The target is the putative damage-inducible protein DinB.

Target sequence: MTQIIEQVPVHLFNHLEREGAWSIGQVCQHLVMTELLFIKAIKQGLAADDLNAPSRQIDLLANEKRKFESPDFAKPQKDEVLTNEIMNKNLTETRRNLLKLIEGEEDLTIFNGKAAKHPFFKELSLKQWIELLYIHEARHISQILRIQRFNVP

Starting nanobody (VHH), numbered sequentially along the chain: QVKLEESGGGLVQAGGSLRLSCAASERTSSPLVFAWFRQAPGAEREFVAVINWDSGNTYYADSVKGRFTISRDNAKVTVYLQMNNLKREDTAVYFCAVNESGVFYPRPNYGYYWGQGTQVTVSS

The predicted pose of the binder on its target:
Amino acid sequence: MTQIIEQVPVHLFNHLEREGAWSIGQVCQHLVMTELLFIKAIKQGLAADDLNAPSRQIDLLANEKRKFESPDFAKPQKDEVLTNEIMNKNLTETRRNLLKLIEGEEDLTIFNGKAAKHPFFKELSLKQWIELLYIHEARHISQILRIQRFNVP
Amino acid sequence: QVKLEESGGGLVQAGGSLRLSCAASERTSSPLVFAWFRQAPGAEREFVAVINWDSGNTYYADSVKGRFTISRDNAKVTVYLQMNNLKREDTAVYFCAVNESGVFYPRPNYGYYWGQGTQVTVSS
């Protein structure tokens, strides 16, 4: 992620392709805020006493193909001018905190058994929360690369 | 709840220096970001400087780069703002702020806990 946005010219970072579209900077802000929400959900699941993750198969790719309305916290601010430097630092720090949270557990199989509630999928195992974060990030990486490709002279 | 206590404000002549301190009431395992904001009379609270507690990474508003330095004392859970070459436009109430997310934004409405503020007045 950070290598991708390091190469984005300053004038493109906050460029809006059209009214209602997100700039690269706004996509980065959304990724940061979404990861903070996922970290919170995972922490809550780890603190729970029981192992009650659903056994049913859940199609996590549905999030990739459907645009769900983000919570207000995760939505970018309309008029905010964002810097590549701030977004790189924030993306790095949120990922470092996620990895510390995962690596702090000696037995990683607890991520299969513990769960947290999701607004669309109802309940996901903590492993599924991590998988969903990867899918969400990959979709937005593709969005950033598309903006960069089609808006560079 | 982290509680913050600022000190070190006062009256200083233009070109002078001050050092602000901000002590946190307790240590936490959460990622910490400490920031200084300031608010002049009739203005909105604006970002000054920030330090990520764990990494030591800093960032400054353009108006203070080269004049102000944010630093930390791990043993005391205290951050400092060294302000050099002070100007009249630096006159404001300075607020220490902390968040426990490890993410910093230069906006005052992002999830910060706030100190009560300390007055800095720069005279000609």
């Amino acid at each position: 992620m950070t290598q991708i946005i390091e190469q984005v010219p300053v004038h493109l970072f906050n460029h809006l392709e059209r009214e209602g579209a997100w700039s690269i900077g706004q996509v980065c802000q959304h990724l940061v805020m979404t990861e903070l929400l996922f970290i919170k959900a995972i922490k809550q699941g780890l603190a729970a006493d029981d192992l009650n993750a659903p056994s049913r198969q859940i199609d996590l790719l549905a999030n990739e193909k459907r645009k769900f309305e983000s919570p207000d916290f995760a939505k970018p601010q309309k008029d905010e001018v964002l810097t590549n430097e701030i977004m790189n630092k924030n993306l790095t720090e949120t990922r470092r905190n996620l990895l510390k949270l995962i690596e702090g557990e000696e037995d990683l199989t607890i991520f299969n058994g513990k769960a947290a509630k999701h607004p669309f999928f109802k309940e996901l195992s903590l492993k599924q929360w991590i998988e969903l974060l990867y899918i969400h990030e990959a979709r937005h990486i593709s969005q950033i690369l598309r903006i960069q490709r089609f808006n560079v002279p | 709840q982290v509680k913050l206590e600022e000190s070190g404000g006062g009256l200083v002549q233009a070109g002078g220096s001050l050092r602000l301190s901000c002590a946190a009431s307790e240590r936490t395992s959460s990622p910490l970001v400490f920031a200084w904001f300031r608010q002049a009379p009739g203005a909105e609270r604006e970002f000054v400087a920030v330090i990520n507690w764990d990494s030591g990474n800093t960032y400054y508003a353009d108006s203070v780069k080269g004049r102000f330095t944010i630093s930390r004392d791990n043993a005391k859970v205290t951050v400092y703002l060294q302000m050099n070459n002070l100007k009249r436009e630096d006159t404001a109430v300075y607020f220490c702020a902390v968040n426990e997310s490890g993410v910093f934004y230069p906006r005052p409405n992002y999830g910060y806990y706030w100190g009560q503020g300390t007055q800095v007045t720069v005279s000609s």

All structures and binding outcomes described here are computed predictions, not measurements.

## Round 1: D54M

D54M puts a flexible, nonpolar methionine in place of the binder's Asp54, in CDR2. The starting design, the first baseline, has no reliable docking position, so the aspartate's partners are unknown. The binder with D54M is a weaker predicted hit than the baseline. It also lacks a definite placement, leaving no contacts to explain the decline.

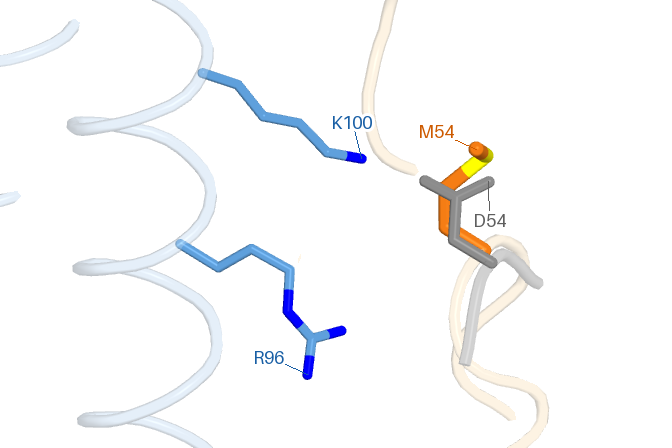
D54M is shown with the old side chain in gray, the new one in orange, and target residues Arg96 and Lys100 in blue. Throughout, dashed lines are the polar contacts of just the one model drawn; the text goes by what most predictions agree on, which may be fewer bonds.

## Round 2: D54S

D54S exchanges the same aspartate for a small, neutral serine. The predicted binding verdict is unfavorable, and the docking remains unresolved. Both replacements remove a negative charge, which may therefore be useful here. Asp54 stays.

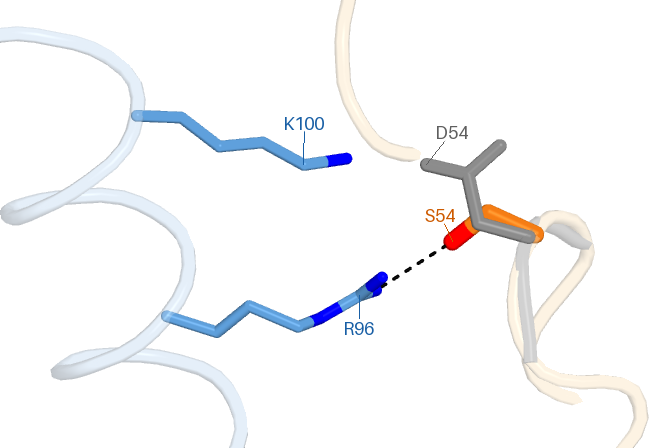
D54S is shown with target residues Arg96 and Lys100.

## Round 3: N57D and S101T

N57D adds a negative charge to CDR2, and S101T adds a methyl group to CDR3. Neither original residue has assignable contacts. Set against the baseline, the variant is predicted to bind more tightly.

A defined complex now emerges. Binder Thr101 rests against target Leu36 and hydrogen-bonds through its backbone to target Asn97, while binder Asp57 grazes target Lys89. A methyl beside a leucine and a carboxylate near a lysine are both plausible gains, but their effects cannot be separated. Both replacements enter the baseline.

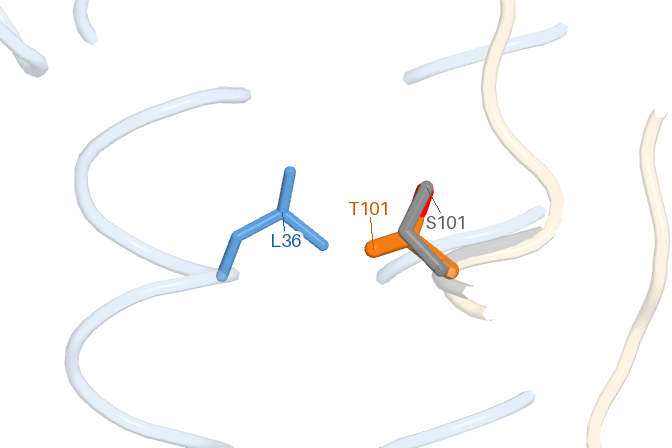
S101T is shown with target Leu36.

## Round 4: P106V

P106V replaces a CDR3 proline that lies against target Glu80. For this variant, the computed strength of binding grows.

Val106 instead meets the target's nonpolar Val81 and Ile86. Elsewhere, binder Asn52 gains a hydrogen bond to target Glu93, binder Tyr59 reaches target Glu85, and binder Phe104 shifts from target Ile86 to Lys89. The backbone bond from Thr101 to target Asn97 is lost. Removing proline's constraint may let the loop settle differently while supplying a branched hydrophobic group. P106V is carried forward.

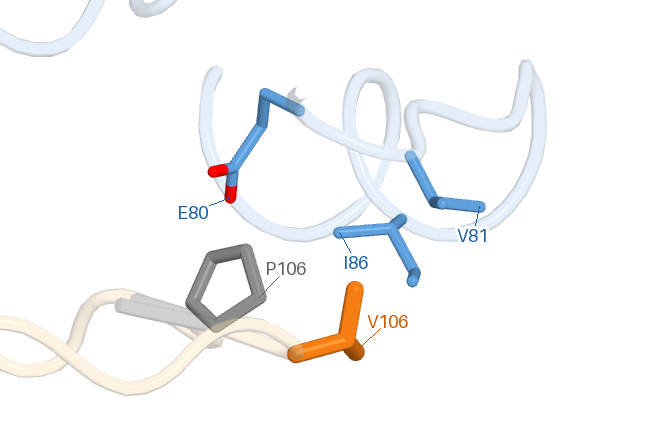
P106V is shown with target residues Glu80, Val81 and Ile86.

## Round 5: V103Y and Y105M

Both replacements fall in CDR3, where Val103 nestles against target Val32, Leu36 and Asn90, and Tyr105 against target Met33. The binder bearing V103Y and Y105M is predicted to engage the target far less tightly than the baseline does.

No dependable binding geometry remains, and the pair is dropped. Tyrosine may be too large for the valine's space, although losing the ring at 105 could also matter.

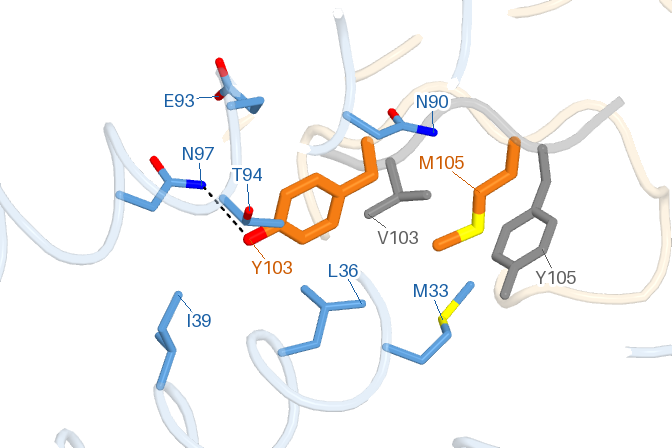
V103Y and Y105M are shown with target residues including Met33, Leu36 and Asn90.

## Round 6: V103F and R107H

V103F enlarges the same valine, while R107H shortens a CDR3 arginine that leans on target Glu80. When both are applied, modelled binding weakens sharply.

The complex is again unresolved, and neither is kept. Phenylalanine shares tyrosine's bulk, consistent with crowding at 103, but a mostly neutral histidine also gives up a positive charge beside the glutamate.

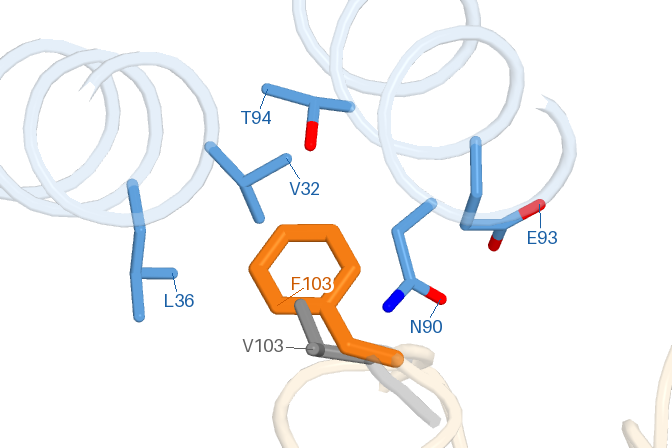
V103F is shown with target residues including Val32, Leu36 and Asn90.

## Round 7: Y59R and F104H

Y59R alters a CDR2 tyrosine lying across target Glu85 and Ile86. F104H alters a CDR3 phenylalanine that touches target Lys89 and makes a backbone hydrogen bond to target Asn90. The binder with both is a much weaker predicted hit than the baseline.

It cannot be placed with confidence and is set aside. The more polar side chains may cover this helix poorly, though either could be responsible.

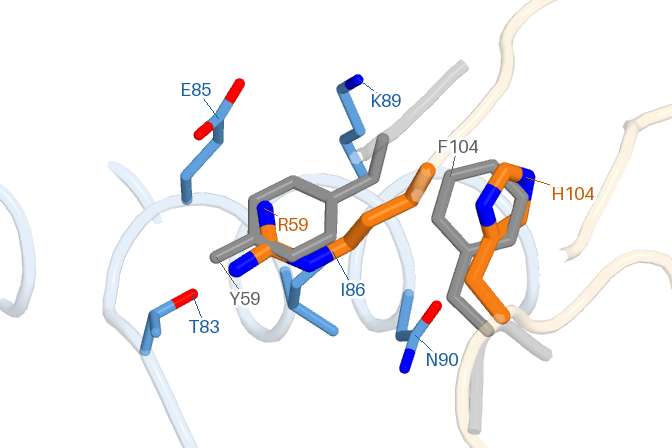
Y59R and F104H are shown with target residues including Glu85, Ile86, Lys89 and Asn90.

## Round 8: D57N and R107H

D57N restores the original asparagine where Asp57 brushes target Lys89, and R107H removes the arginine beside target Glu80. For this pair, the computed verdict on binding is unfavorable.

His107 only skims Glu80. Binder Asn57 and Ser55 gain hydrogen bonds to target Glu93, and binder Asp54 forms a salt bridge with target Lys100. These additions apparently fail to offset the removal of charges that complement the target. Asp57 and Arg107 remain.

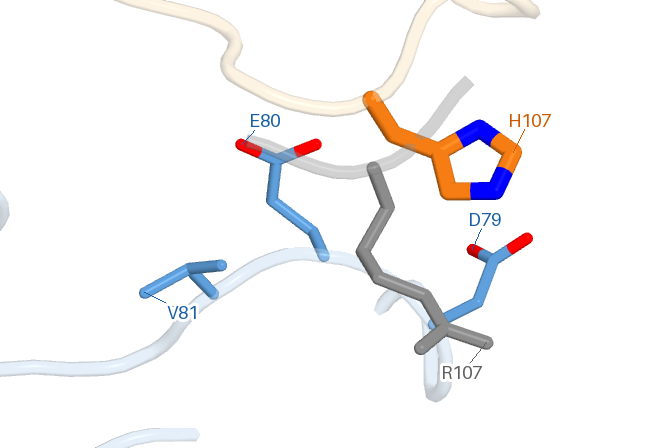
R107H is shown with target residues Asp79, Glu80 and Val81.

## Round 9: D57N and V103F

D57N neutralizes the aspartate near target Lys89, and V103F places a ring where valine meets target Val32, Leu36 and Asn90. Compared with the baseline, the variant is expected to bind far more weakly.

It has no settled docking position and is discarded. Every variant with an aromatic residue at 103 shares this fate, which suggests limited room, although none changes that position alone.

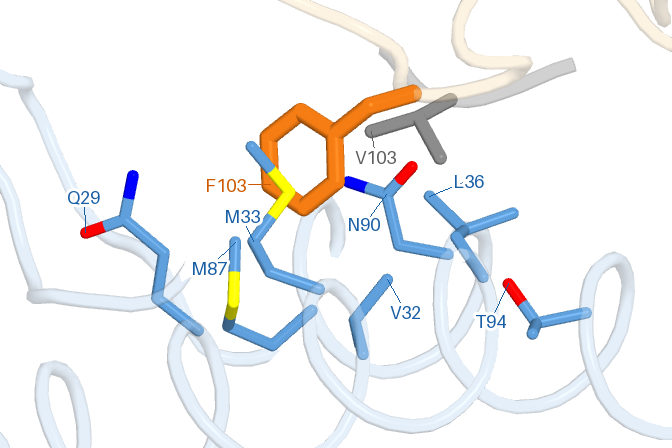
V103F is shown with target residues including Val32, Met33, Leu36 and Asn90.

## Round 10: T58Q and T101L

T58Q lengthens a CDR2 residue in marginal contact with target Lys89, and T101L enlarges the CDR3 threonine on target Leu36. For this variant, the predicted strength of binding shrinks.

Gln58 still makes only glancing contact, while Leu101 keeps Leu36 and reaches target Phe73. The added contact does not explain the decline, which could stem from either replacement. Both threonines stay.

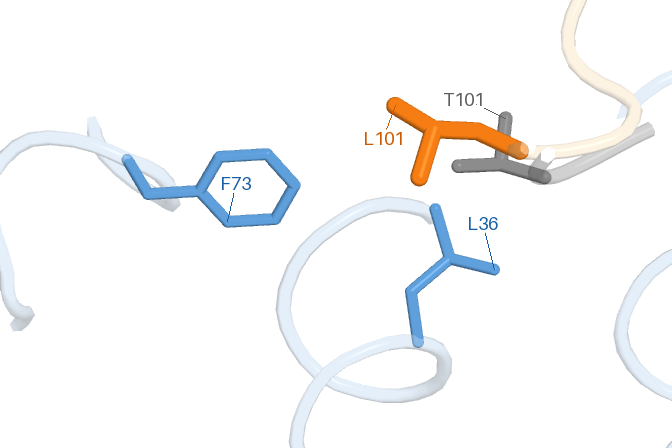
T101L is shown with target residues Leu36 and Phe73.

## Round 11: T101W and F104S

T101W puts a bulky indole where threonine meets target Leu36, and F104S removes the ring beside target Lys89. The binder bearing both engages the target far less tightly than the baseline in the prediction.

No reliable complex forms, and the baseline stands. Excess bulk at 101, lost nonpolar surface at 104, or both could account for this.

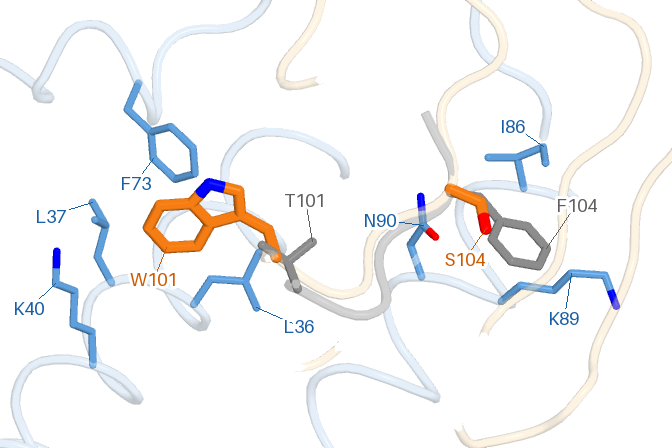
T101W and F104S are shown with target residues including Leu36, Phe73, Ile86 and Lys89.

## Round 12: Y59N

Y59N trades the CDR2 ring covering target Glu85 and Ile86 for a short amide. When it is applied, the hold on the target is expected to weaken greatly.

Asn59 scarcely reaches Ile86, and binder Val106 loses that target residue too. This lone replacement suggests that tyrosine's broad face both covers the helix and supports neighboring CDR3 packing. Tyr59 is retained.

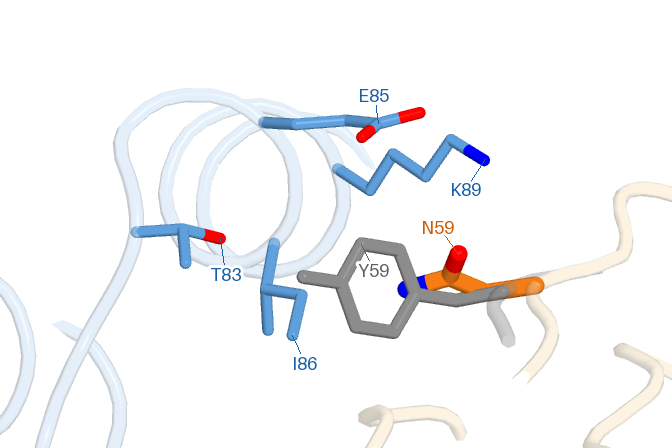
Y59N is shown with target residues Thr83, Glu85, Ile86 and Lys89.

## Round 13: G102R

G102R installs a long, positive side chain on a CDR3 glycine that lightly touches target Glu93. The predicted binding verdict is strongly unfavorable.

Despite the prospect of pairing with the glutamate, the binder loses its defined placement. The loop may need glycine's small size or backbone freedom, and Gly102 stays.

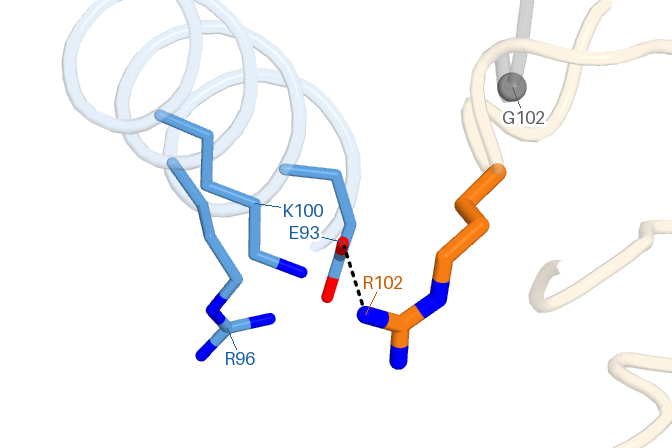
G102R is shown with target residues Glu93, Arg96 and Lys100.

## Round 14: T101Y

T101Y changes only the CDR3 threonine resting on target Leu36. Relative to the baseline, the variant is predicted to bind much more weakly.

Tyr101 touches target Leu36 and Phe73, but binder Val106 parts from target Ile86. A large residue here may displace the rest of the loop, and a size limit would also fit the leucine and tryptophan variants. Thr101 is kept.

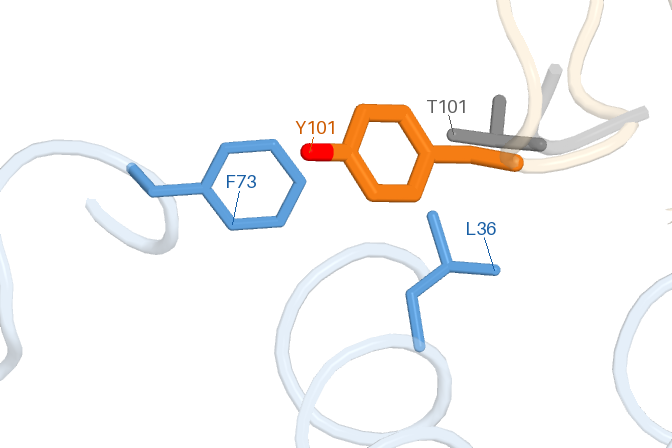
T101Y is shown with target residues Leu36 and Phe73.

## Round 15: V33A and Y105F

V33A trims a CDR1 valine with no persistent target contact, and Y105F removes the hydroxyl from the CDR3 ring on target Met33. For this variant, the modelled strength of binding grows.

Binder Ala33 still has no steady partner, while Phe105 spans target Met33 and Leu36. Binder Asp57 closes on target Lys89, and Thr101 recovers its backbone bond to target Asn97. Binder Phe104 regains target Ile86 as Val106 loses it. A nonpolar ring plausibly suits the methionine and leucine better, though V33A could contribute indirectly. Both replacements are adopted.

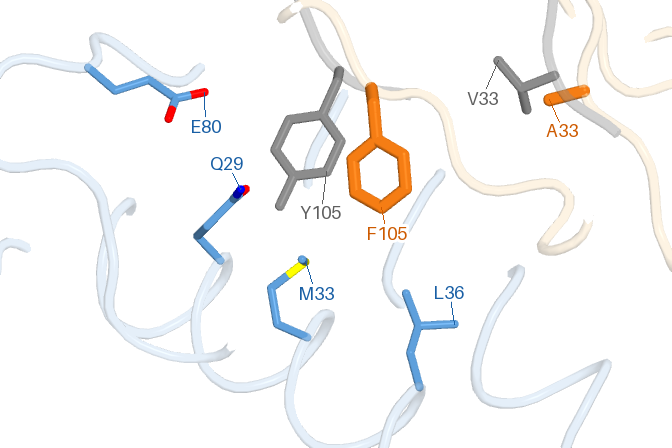
Y105F and V33A are shown with target residues Gln29, Met33, Leu36 and Glu80.

## What the target favors

The best design carries V33A, N57D, S101T, Y105F and P106V. It is predicted to bind far better than the starting nanobody, with moderate confidence in the interface.

Final sequence: QVKLEESGGGLVQAGGSLRLSCAASERTSSPLAFAWFRQAPGAEREFVAVINWDSGDTYYADSVKGRFTISRDNAKVTVYLQMNNLKREDTAVYFCAVNETGVFFVRPNYGYYWGQGTQVTVSS

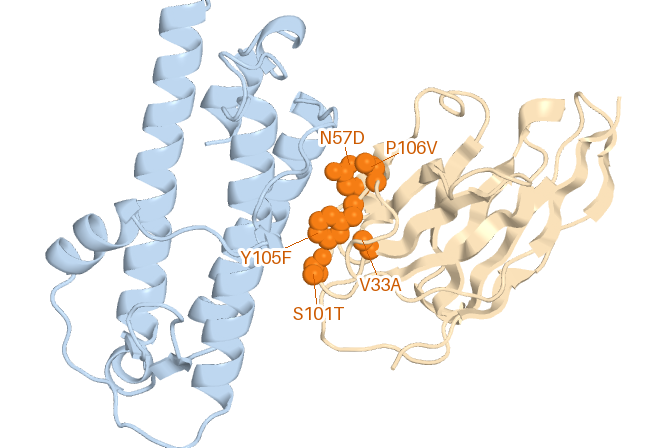
The whole final complex is shown with the target in pale blue, the binder in pale orange, and side chains that differ from the start as orange spheres.

The predictions favor a CDR3 that lays closely sized, mostly nonpolar side chains on the target's helices. Compact Thr101 and Val103 meet target Leu36, Phe105 covers Leu36 and Met33, and Tyr110 joins it on Met33. Binder Phe104 lies on target Ile86 and Lys89, while backbone hydrogen bonds from positions 101 and 104 reach target Asn97 and Asn90. Valine is preferred to proline at 106, perhaps for its effect on loop shape.

Around this core, the predictions favor a broad ring at binder position 59, where tyrosine covers target Glu85 and Ile86 and hydrogen-bonds to Thr83. Complementary charges also appear useful, although tested only in paired replacements: binder Asp57 forms a salt bridge with target Lys89, and binder Arg107 rests on target Gln77 and Glu80. Binder Asn52 adds a hydrogen bond to target Glu93, and binder Pro31 touches target Asn97.

Single replacements argue against tyrosine at 101, arginine at 102, asparagine at 59, and methionine or serine at 54. Paired replacements argue less directly against aromatic residues at 103 and polar ones at 104. On this surface, the predictions favor a close fit over simply reaching more target residues.